An arginine on one of the target's helices stood at the centre of this site, met by all three helices of the starting binder and one of its loops. The target was a TetR-family transcriptional regulator from Bacteriovoracales, possibly a single domain of it, and the binder was a 63-residue minibinder. Every structure here was modelled, and every verdict on binding is a prediction from those models, not a measurement.

Target sequence: MKPLNADASKVRRRSRTASEKNEKKKKIVETALNLLFEEQGGELPSVDRIAKSSSVAKGTIYLYFKTKEEIFLYALDVYFKNWFEEICHELRDTGVREAKDFAVCFSRPVLENEQFLKLASMKRMVFQRGLSEDLIRDHKNMIIDGVKSVAGEISKISGRDMVKCEKLIMRCYAVVLGCHYTSYPPRGDLTILSAEERSVLVLNLEEDIHYILKCLWTNFLQENS

Starting binder: SSFDFDSDDDFLFMASIIALALSASGSDDEESILRAVNRILNARGYESITEDQLEDFLEDGLF

Here is the predicted structure of the unmutated complex.
């Protein structure tokens, strides 16, 4: 007859260890994102900087992440997965009655998370080096699956084919990134628009994104499939 | 005036041009979108892009 306490203790210890690993992993990633967001240098924080700021030993960080790029890829994966899941959930639940419902649905998960927008704007830097081919492939497959899931919900609402729904998603994402870039350009000497042109186009990130997304949705629903 | 879409700055600049073109386009017709993009690019001193280049850019934005 085995002691009930021994079995319960083993199960609790396993759960606590898994919870502690997840909590430490989240602390590492959160610290890395805070450093990236607060620092204006345009570079990914080093593992040494992340270790110091998180009070996690550098060797412990390397148990979870082989490179600093892996830390930020993990964050991107979490952000994109959550974004796709939230969009799909809203599309299924509300059915999108008006164009403004679509604009809010698509953009809110990104607009409410400045760290997501910052990191998404630096994706090419994250992918420049330090990632295995397997990690890159897994990320691309997650994106493909996410886009297809959202496109499926749009197809149910609109009756339009999957290719057109996927193209709509890609255009809407380009709008989010483009409006963010216009509102917060990364280089002071990059003058895409004159000061006069900027004053004519009064940019509020949320207002501009919602305006364009509403137009895209309205036009998309009016096209014959 | 060529673009390096492996550069975050060039990629984001193009995204801003696409956003502006989409705000002005009256349809989701790909030819109309490309014409609007190229009108804005040409007005800013950049060479026109092809339909394939625009499609590749949009795919690279998520992938």
């Amino acid at each position: 007859m085995k002691p009930l306490n021994a079995d319960a203790s083993k199960v609790r210890r396993r759960s606590r260890t898994a919870s502690e690993k997840n909590e430490k992993k989240k602390k590492i990633v959160e610290t890395a994102l805070n450093l990236l967001f607060e620092e204006q240098g345009g570079e990914l924080p080093s593992v040494d900087r992340i270790a110091k700021s998180s009070s996690v030993a550098k060797g412990t960080i390397y148990l979870y992440f082989k490179t600093k790029e892996e830390i930020f890829l993990y964050a991107l994966d979490v952000y994109f997965k959550n974004w796709f899941e939230e969009i799909c959930h809203e599309l299924r639940d509300t059915g999108v009655r008006e164009a403004k419902d679509f604009a809010v649905c698509f953009s809110r998960p990104v607009l409410e998370n400045e760290q997501f927008l910052k990191l998404a704007s630096m994706k090419r830097m994250v992918f420049q080096r330090g990632l295995s081919e397997d990690l890159i492939r897994d990320h691309k497959n997650m994106i493909i699956d996410g886009v297809k899931s959202v496109a499926g919900e749009i197809s149910k609402i609109s009756g339009r084919d999957m290719v057109k729904c996927e193209k709509l998603i890609m255009r809407c994402y380009a709008v989010v990134l483009g409006c963010h870039y216009t509102s917060y350009p990364p280089r002071g000497d990059l003058t895409i628009l004159s000061a006069e042109e900027r004053s004519v186009l009064v940019l509020n990130l949320e207002e501009d994104i919602h305006y364009i997304l509403k137009c895209l949705w309205t036009n998309f629903l009016q096209e014959n499939s | 005036s060529s673009f390096d879409f492996d550069s975050d700055d060039d990629f984001l600049f193009m995204a801003s041009i696409i956003a502006l073109a989409l705000s002005a386009s009256g349809s989701d017709d790909e030819e109309s979108i490309l014409r609007a993009v190229n009108r804005i690019l040409n007005a800013r001193g950049y060479e026109s892009i092809t339909e394939d280049q625009l499609e590749d850019f949009l795919e690279d934005g998520l992938f």

That arginine was the target's R171. The binder's first helix ran past the target's V175, L177, G178 and Y181, while its C-terminal end lay against the target's I143, I144, M170 and Y173. Below, residues belong to the binder unless assigned to the target. Each candidate was built on the best design so far and compared with it, and its substitutions were kept only where stated.

The first candidate combined A19G, L22I, E30D and I33Q, and was predicted to bind far more weakly. A19 had rested on the target's V175, and the other three had all touched target R171, E30 through a salt bridge. The model could no longer place the binder reliably, so the responsible substitution could not be identified.

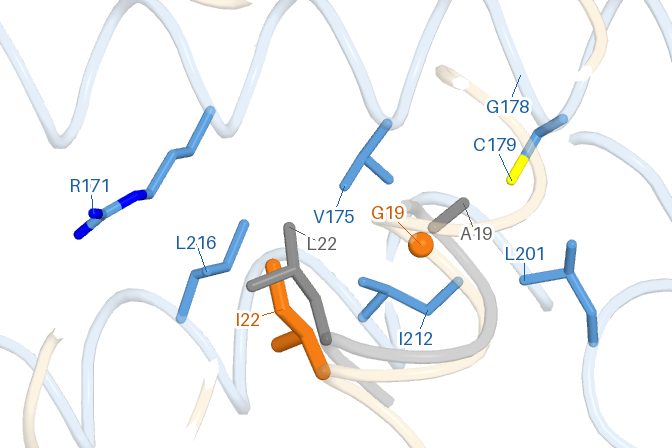
L22I and A19G near target R171, V175 and L216, with old side chains in gray, new ones in orange and target residues in blue. These views use one predicted model apiece and draw its polar contacts as dashes; the discussion ignores those that don't recur across predictions.

A15G alone was predicted to destabilize the complex severely. The alanine in helix 1 had packed against the target's L177, and with glycine no dependable binding arrangement emerged. Losing one methyl group probably cost both a snug contact and helix stability, since glycine makes a backbone more flexible.

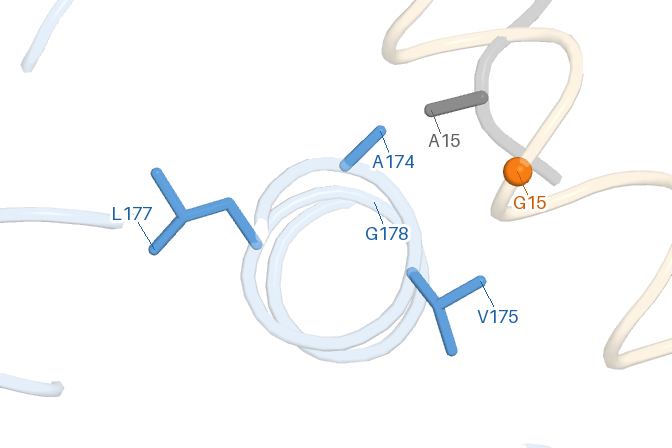
A15G beside target A174, V175, L177 and G178.

Together, L12A, A19V, S25D and G61A were predicted to be strongly deleterious. Alanine at 12 gave up leucine's contacts with the target's S121 and Y181, while the bulkier V19 met target G178 and C179 instead of V175. D25 and A61 made little contact. Either helix 1 change could plausibly have spoiled the fit.

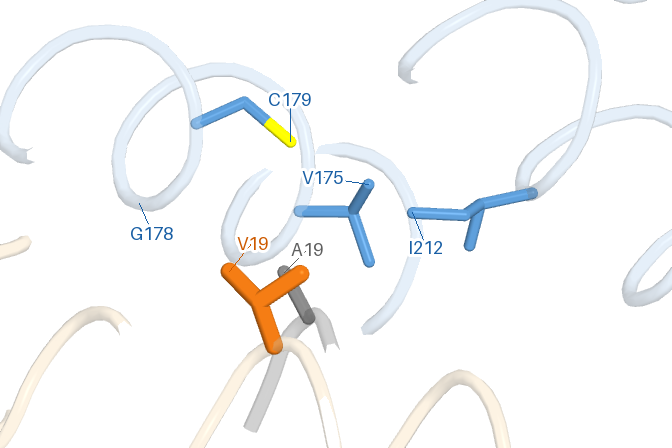
A19V among target V175, G178, C179 and I212.

With L12E, the complex was predicted to be less stable. Glutamate still reached the target's Y181 but no longer S121, and nearby D8 lost its packing on target M122 and R124, despite gaining a salt bridge to the latter. A charged group was probably a poor replacement for leucine against this aromatic ring.

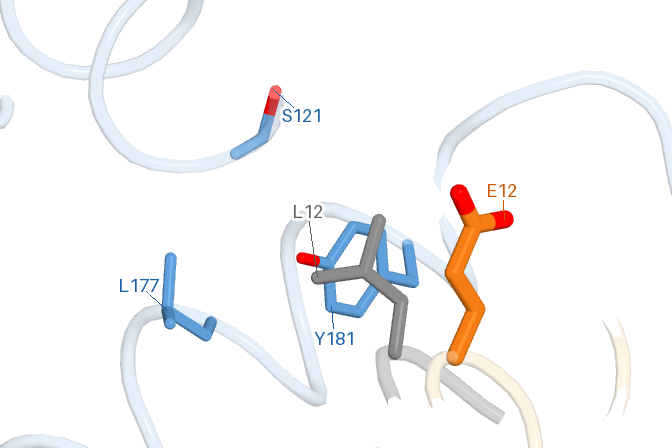
L12E with target S121, L177 and Y181.

The L22M candidate was predicted to bind more weakly. Methionine touched the same target residues as leucine, R171 and L216, so the local contacts did not explain the result. Elsewhere, new contacts formed with the target's N219, but D28 lost its salt bridge to target R160.

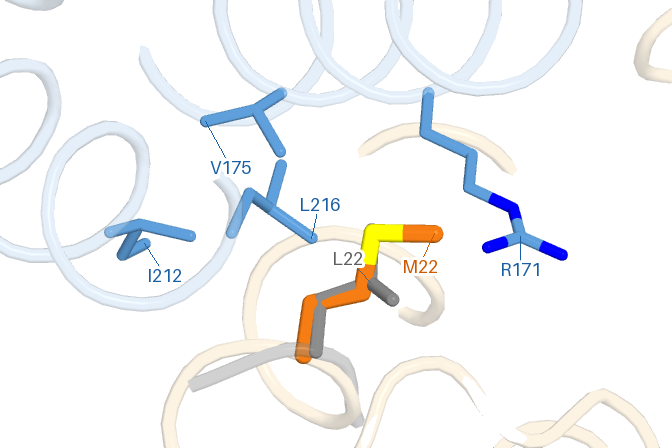
L22M near target R171, V175, I212 and L216.

G26K, in the loop after helix 1, was predicted to stabilize the complex. The lysine only grazed the target's N219 and Q222, but its neighbours engaged target N219 more closely, S25 through a backbone hydrogen bond and D28 through packing. Replacing a flexible glycine may have steadied the loop. This became the best design so far, and K26 was carried forward.

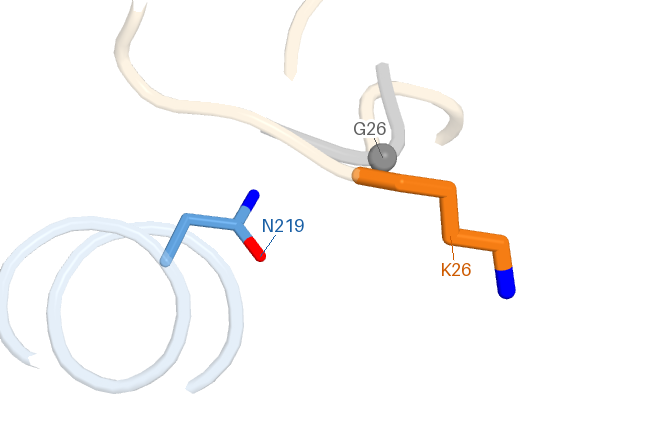
G26K next to target N219.

Shortening a helix 3 side chain with L62A was predicted to be deleterious. Leucine had packed on the target's M170 and Y173, with a backbone hydrogen bond to target K123. Alanine kept only the tyrosine contact, and F63 moved off target I144. The larger hydrophobic side chain seemed to help seat this end of the binder.

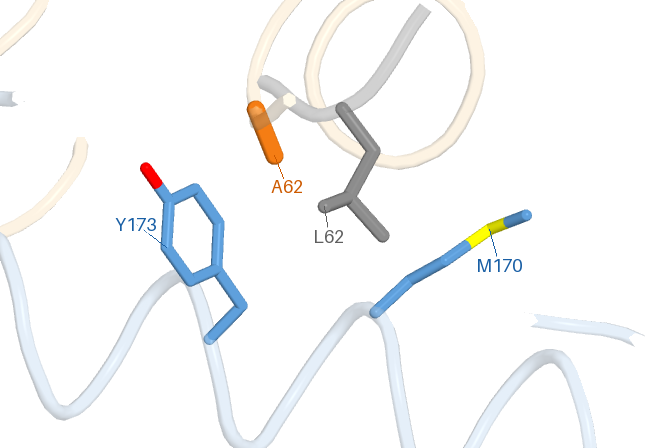
L62A with target M170 and Y173, the old binder overlaid on the new pose.

For L12G, the prediction was much weaker binding. In the best design so far, leucine spanned the target's S121, L177 and Y181, whereas glycine scarcely reached even the tyrosine. D8 also lost hydrogen bonds to the target backbone. Taken with L12E, this suggested that position 12 needed hydrophobic bulk, with glycine perhaps also loosening the helix.

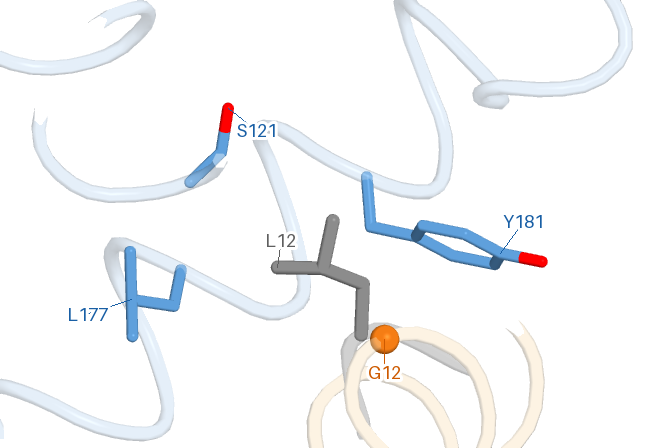
L12G facing target S121, L177 and Y181.

A candidate carrying D6W, F13I, D28T and L58W was predicted to destabilize the complex. W6 gained a backbone hydrogen bond to the target's R124, I13 added target I192, and W58 added target A174. However, neutral T28 gave up the salt bridge to target R160, hydrogen-bonding to target E223 instead, and E30 lost its salt bridge to target K167. The lost charge pairs may have outweighed the extra packing.

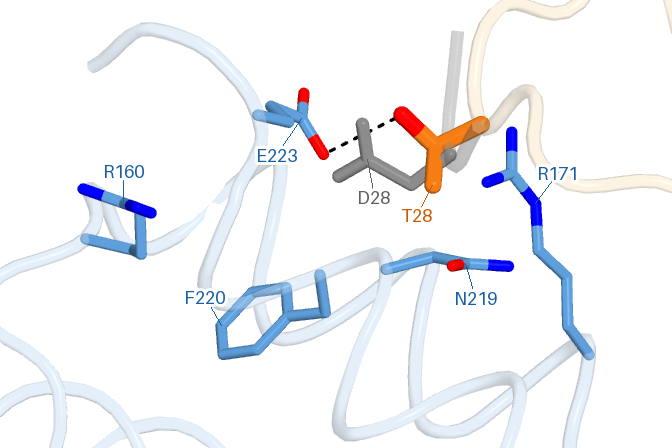
D28T among target R160, R171, N219, F220 and E223.

The combination of F5M, D8Q, E59K and G61L was predicted to bind more tightly. Glycine at 61 had hardly touched the target, but leucine packed against its Y173, A174 and L177, covering a largely hydrophobic patch. M5 kept the backbone hydrogen bond to target R124. Q8 traded aspartate's bonds to the backbone of target K123, R124 and M125 for one to target S121, and K59 drew back from target M170. L61 offered an attractive explanation, though it was never tested alone. All four were carried forward in the new best design so far.

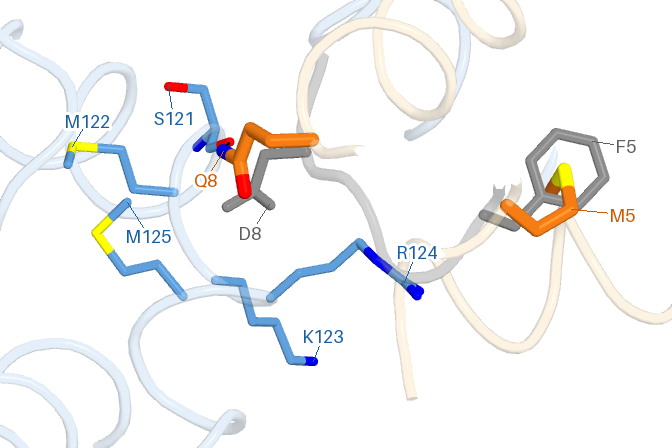
D8Q and F5M beside target S121, M122, K123, R124 and M125.

Weaker binding was predicted for F13E, L22A, D52E and F63M together. E13 largely let go of the target's Y181, A22 no longer reached target R171, and M63 kept target I143 and I144 but lost V147 and M170. Position 52 stayed off the interface. Thinner hydrophobic packing in three places was a likely cause.

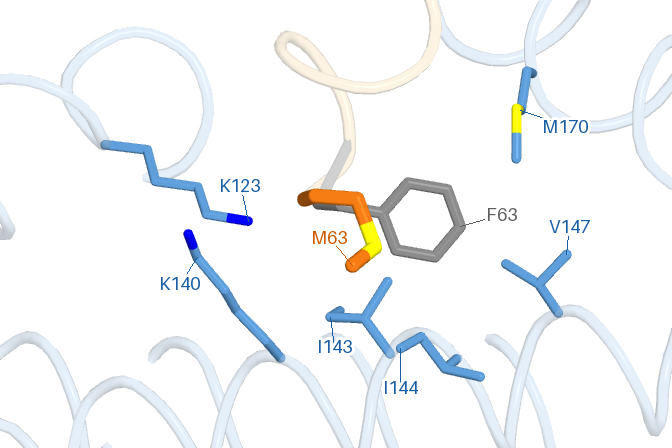
F63M near target I143, I144, V147 and M170.

A15E, D28V, L58Q and F63Y were jointly predicted to be highly deleterious. The binder shifted on the target. E15 brought a long, charged side chain close to the target's L177 and G178, V28 lost the bonds to target R160 and R171, and Q58 surrendered leucine's packing on target M170 and R171. Y63 kept phenylalanine's partners, making it the least obvious suspect.

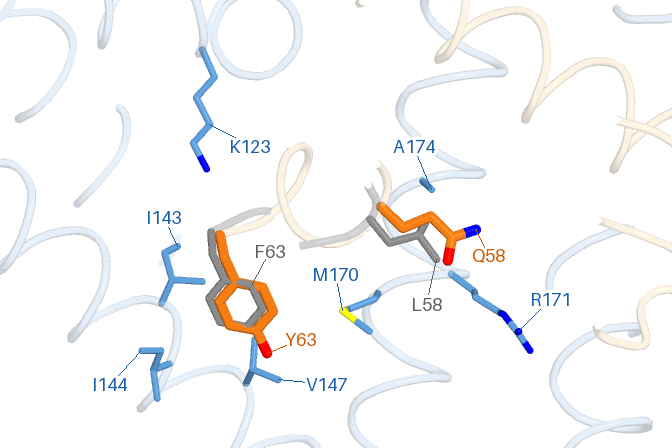
F63Y and L58Q with target I143, I144, V147, M170 and R171.

Next came M5L, S25K, E30M and I33Y, predicted to destabilize the complex greatly. M30 still lay against the target's R171 but could not form glutamate's salt bridges to it or to target K167. K25 and Y33 made no lasting contact, while L5 kept its backbone bond. D28 also lost its hold on target R160 and R171, suggesting that the whole arrangement around these basic residues had loosened.

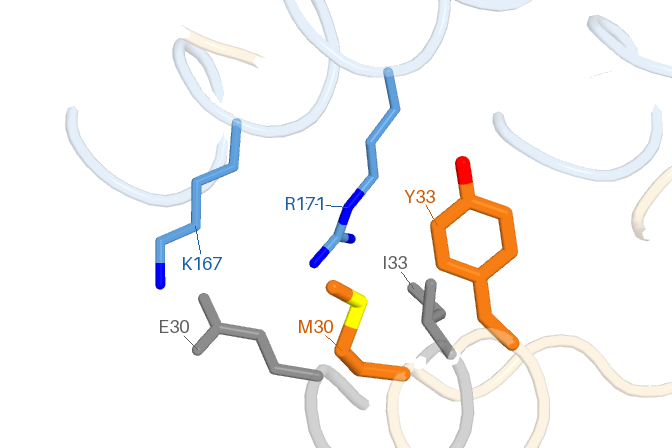
E30M and I33Y by target K167 and R171.

The candidate with L22M, D28N, D29N and L58N was predicted to bind much more weakly. N28 made hydrogen bonds to the target's L216 and N219 but lacked the charge to pair with target R160. N58 lost leucine's packing on target M170 and R171, M22 kept its partners, and N29 lay clear of the target. L22M had already been unfavourable alone, and the other losses may have added to it.

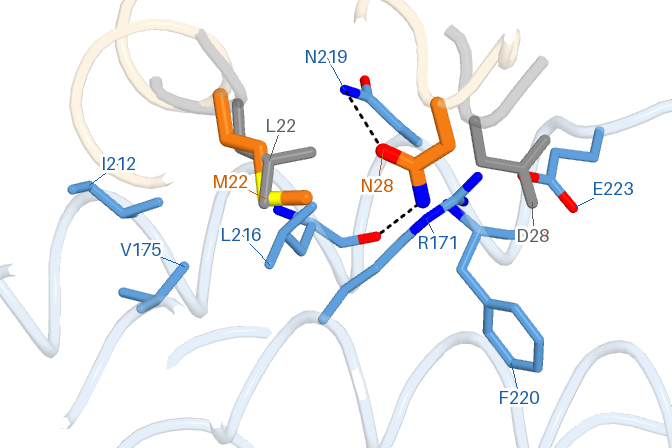
D28N and L22M near target R171, L216, N219 and E223.

A large loss of stability was predicted when F11L, S16G, A19G and D28A were combined. L11 stayed on the target's R124, but the glycines lost the packing on target G178 and V175. A28 lay against target L216 and N219, without aspartate's bonds to the arginines. Two glycines within one turn probably also weakened helix 1.

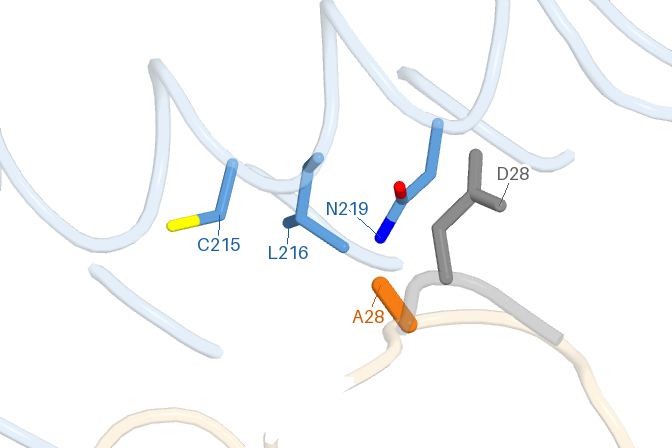
D28A with target C215, L216 and N219, the old binder overlaid on the new pose.

D6A, E30D, K59F and F63A were predicted to be about neutral as a set. D30 preserved the salt bridges to the target's K167 and R171, and position 6 remained peripheral. A63 lost packing on target I144, V147 and M170 but gained backbone hydrogen bonds to target K123 and K140. Meanwhile F59 covered target I144 and M170, so one phenylalanine may have stood in for the other. The best design so far was unchanged.

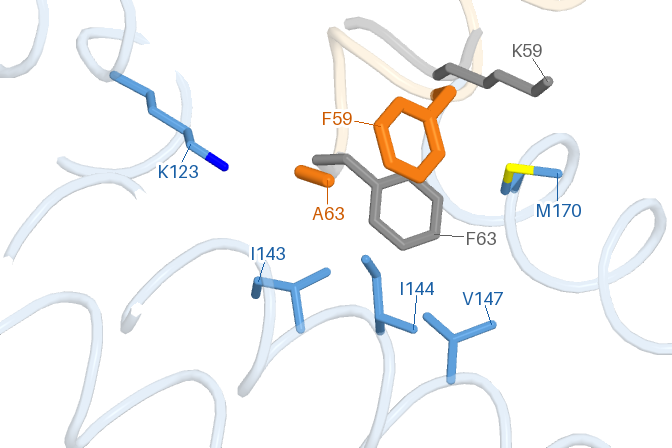
F63A and K59F near target K123, I143, I144, V147 and M170.

With S16V, S27Y, L61M and F63M, predicted binding was far weaker. V16 left the target's G178 for its Y181, T182 and L193, and A19 slipped off target V175, as though a branched side chain had displaced helix 1. Y27 lost serine's hydrogen bond to target E223. M61 no longer covered target L177, and M63 again missed target V147 and M170.

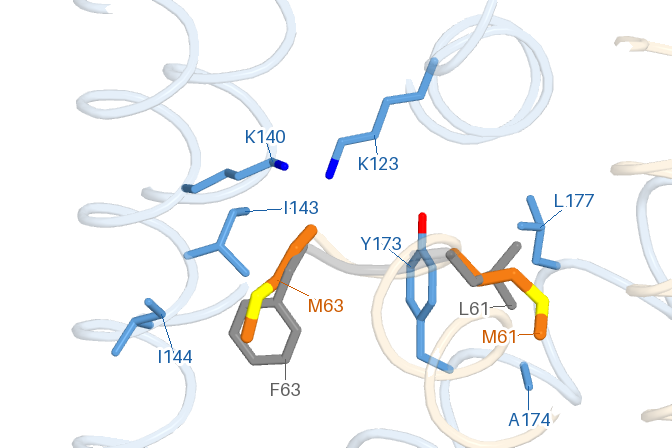
F63M and L61M with target I143, I144, Y173, A174 and L177.

The set M5Q, F11Q, K26H and D28K was predicted to be severely deleterious. Both glutamines stayed in contact with the target's R124, while H26 lost even lysine's glancing contact. K28 reached target N219 but lost the bonds to target R160 and R171. Placing a positive charge near these arginines was a plausible cause, though it was not isolated.

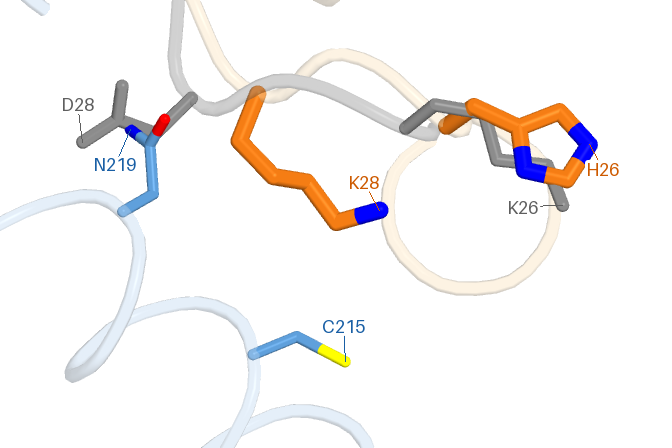
D28K and K26H by target C215 and N219, the old binder overlaid on the new pose.

The best design overall carried G26K together with F5M, D8Q, E59K and G61L, and was predicted to bind far more tightly than the starting binder, with a confidently modelled interface.

Final binder: SSFDMDSQDDFLFMASIIALALSASKSDDEESILRAVNRILNARGYESITEDQLEDFLKDLLF

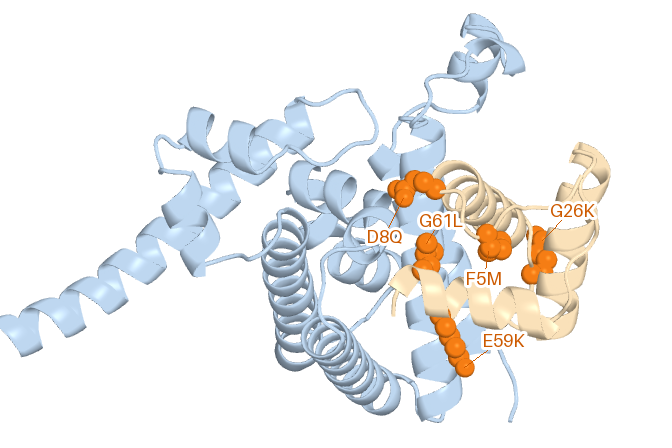
The whole final complex, with the target in pale blue, the binder in pale orange and side chains that differ from the start as orange spheres.

For this target, the predictions favored a first helix lying close against its V175, L177, G178 and Y181. That meant leucine at 12 and small side chains at 15, 16 and 19, avoiding glycine along this face and probably extra bulk at the small positions. The evidence was firmest at 12 and 15, which were changed alone. At 22, leucine was preferred to methionine, and in the following loop lysine was preferred to glycine at 26.

Around the target's R160, K167 and R171, the predictions favored acidic side chains at 28 and 30. Every candidate that removed either charge fared worse, although always alongside other substitutions, while aspartate at 30 retained the salt bridges.

At the C-terminal end, they favored hydrophobic cover for the target's I143, I144, M170 and Y173, supplied by leucines at 58, 61 and 62 and a phenylalanine at 63, or possibly at 59. Trimming L62 was unfavourable by itself, and polar residues at 58 appeared only in candidates predicted to bind much more weakly.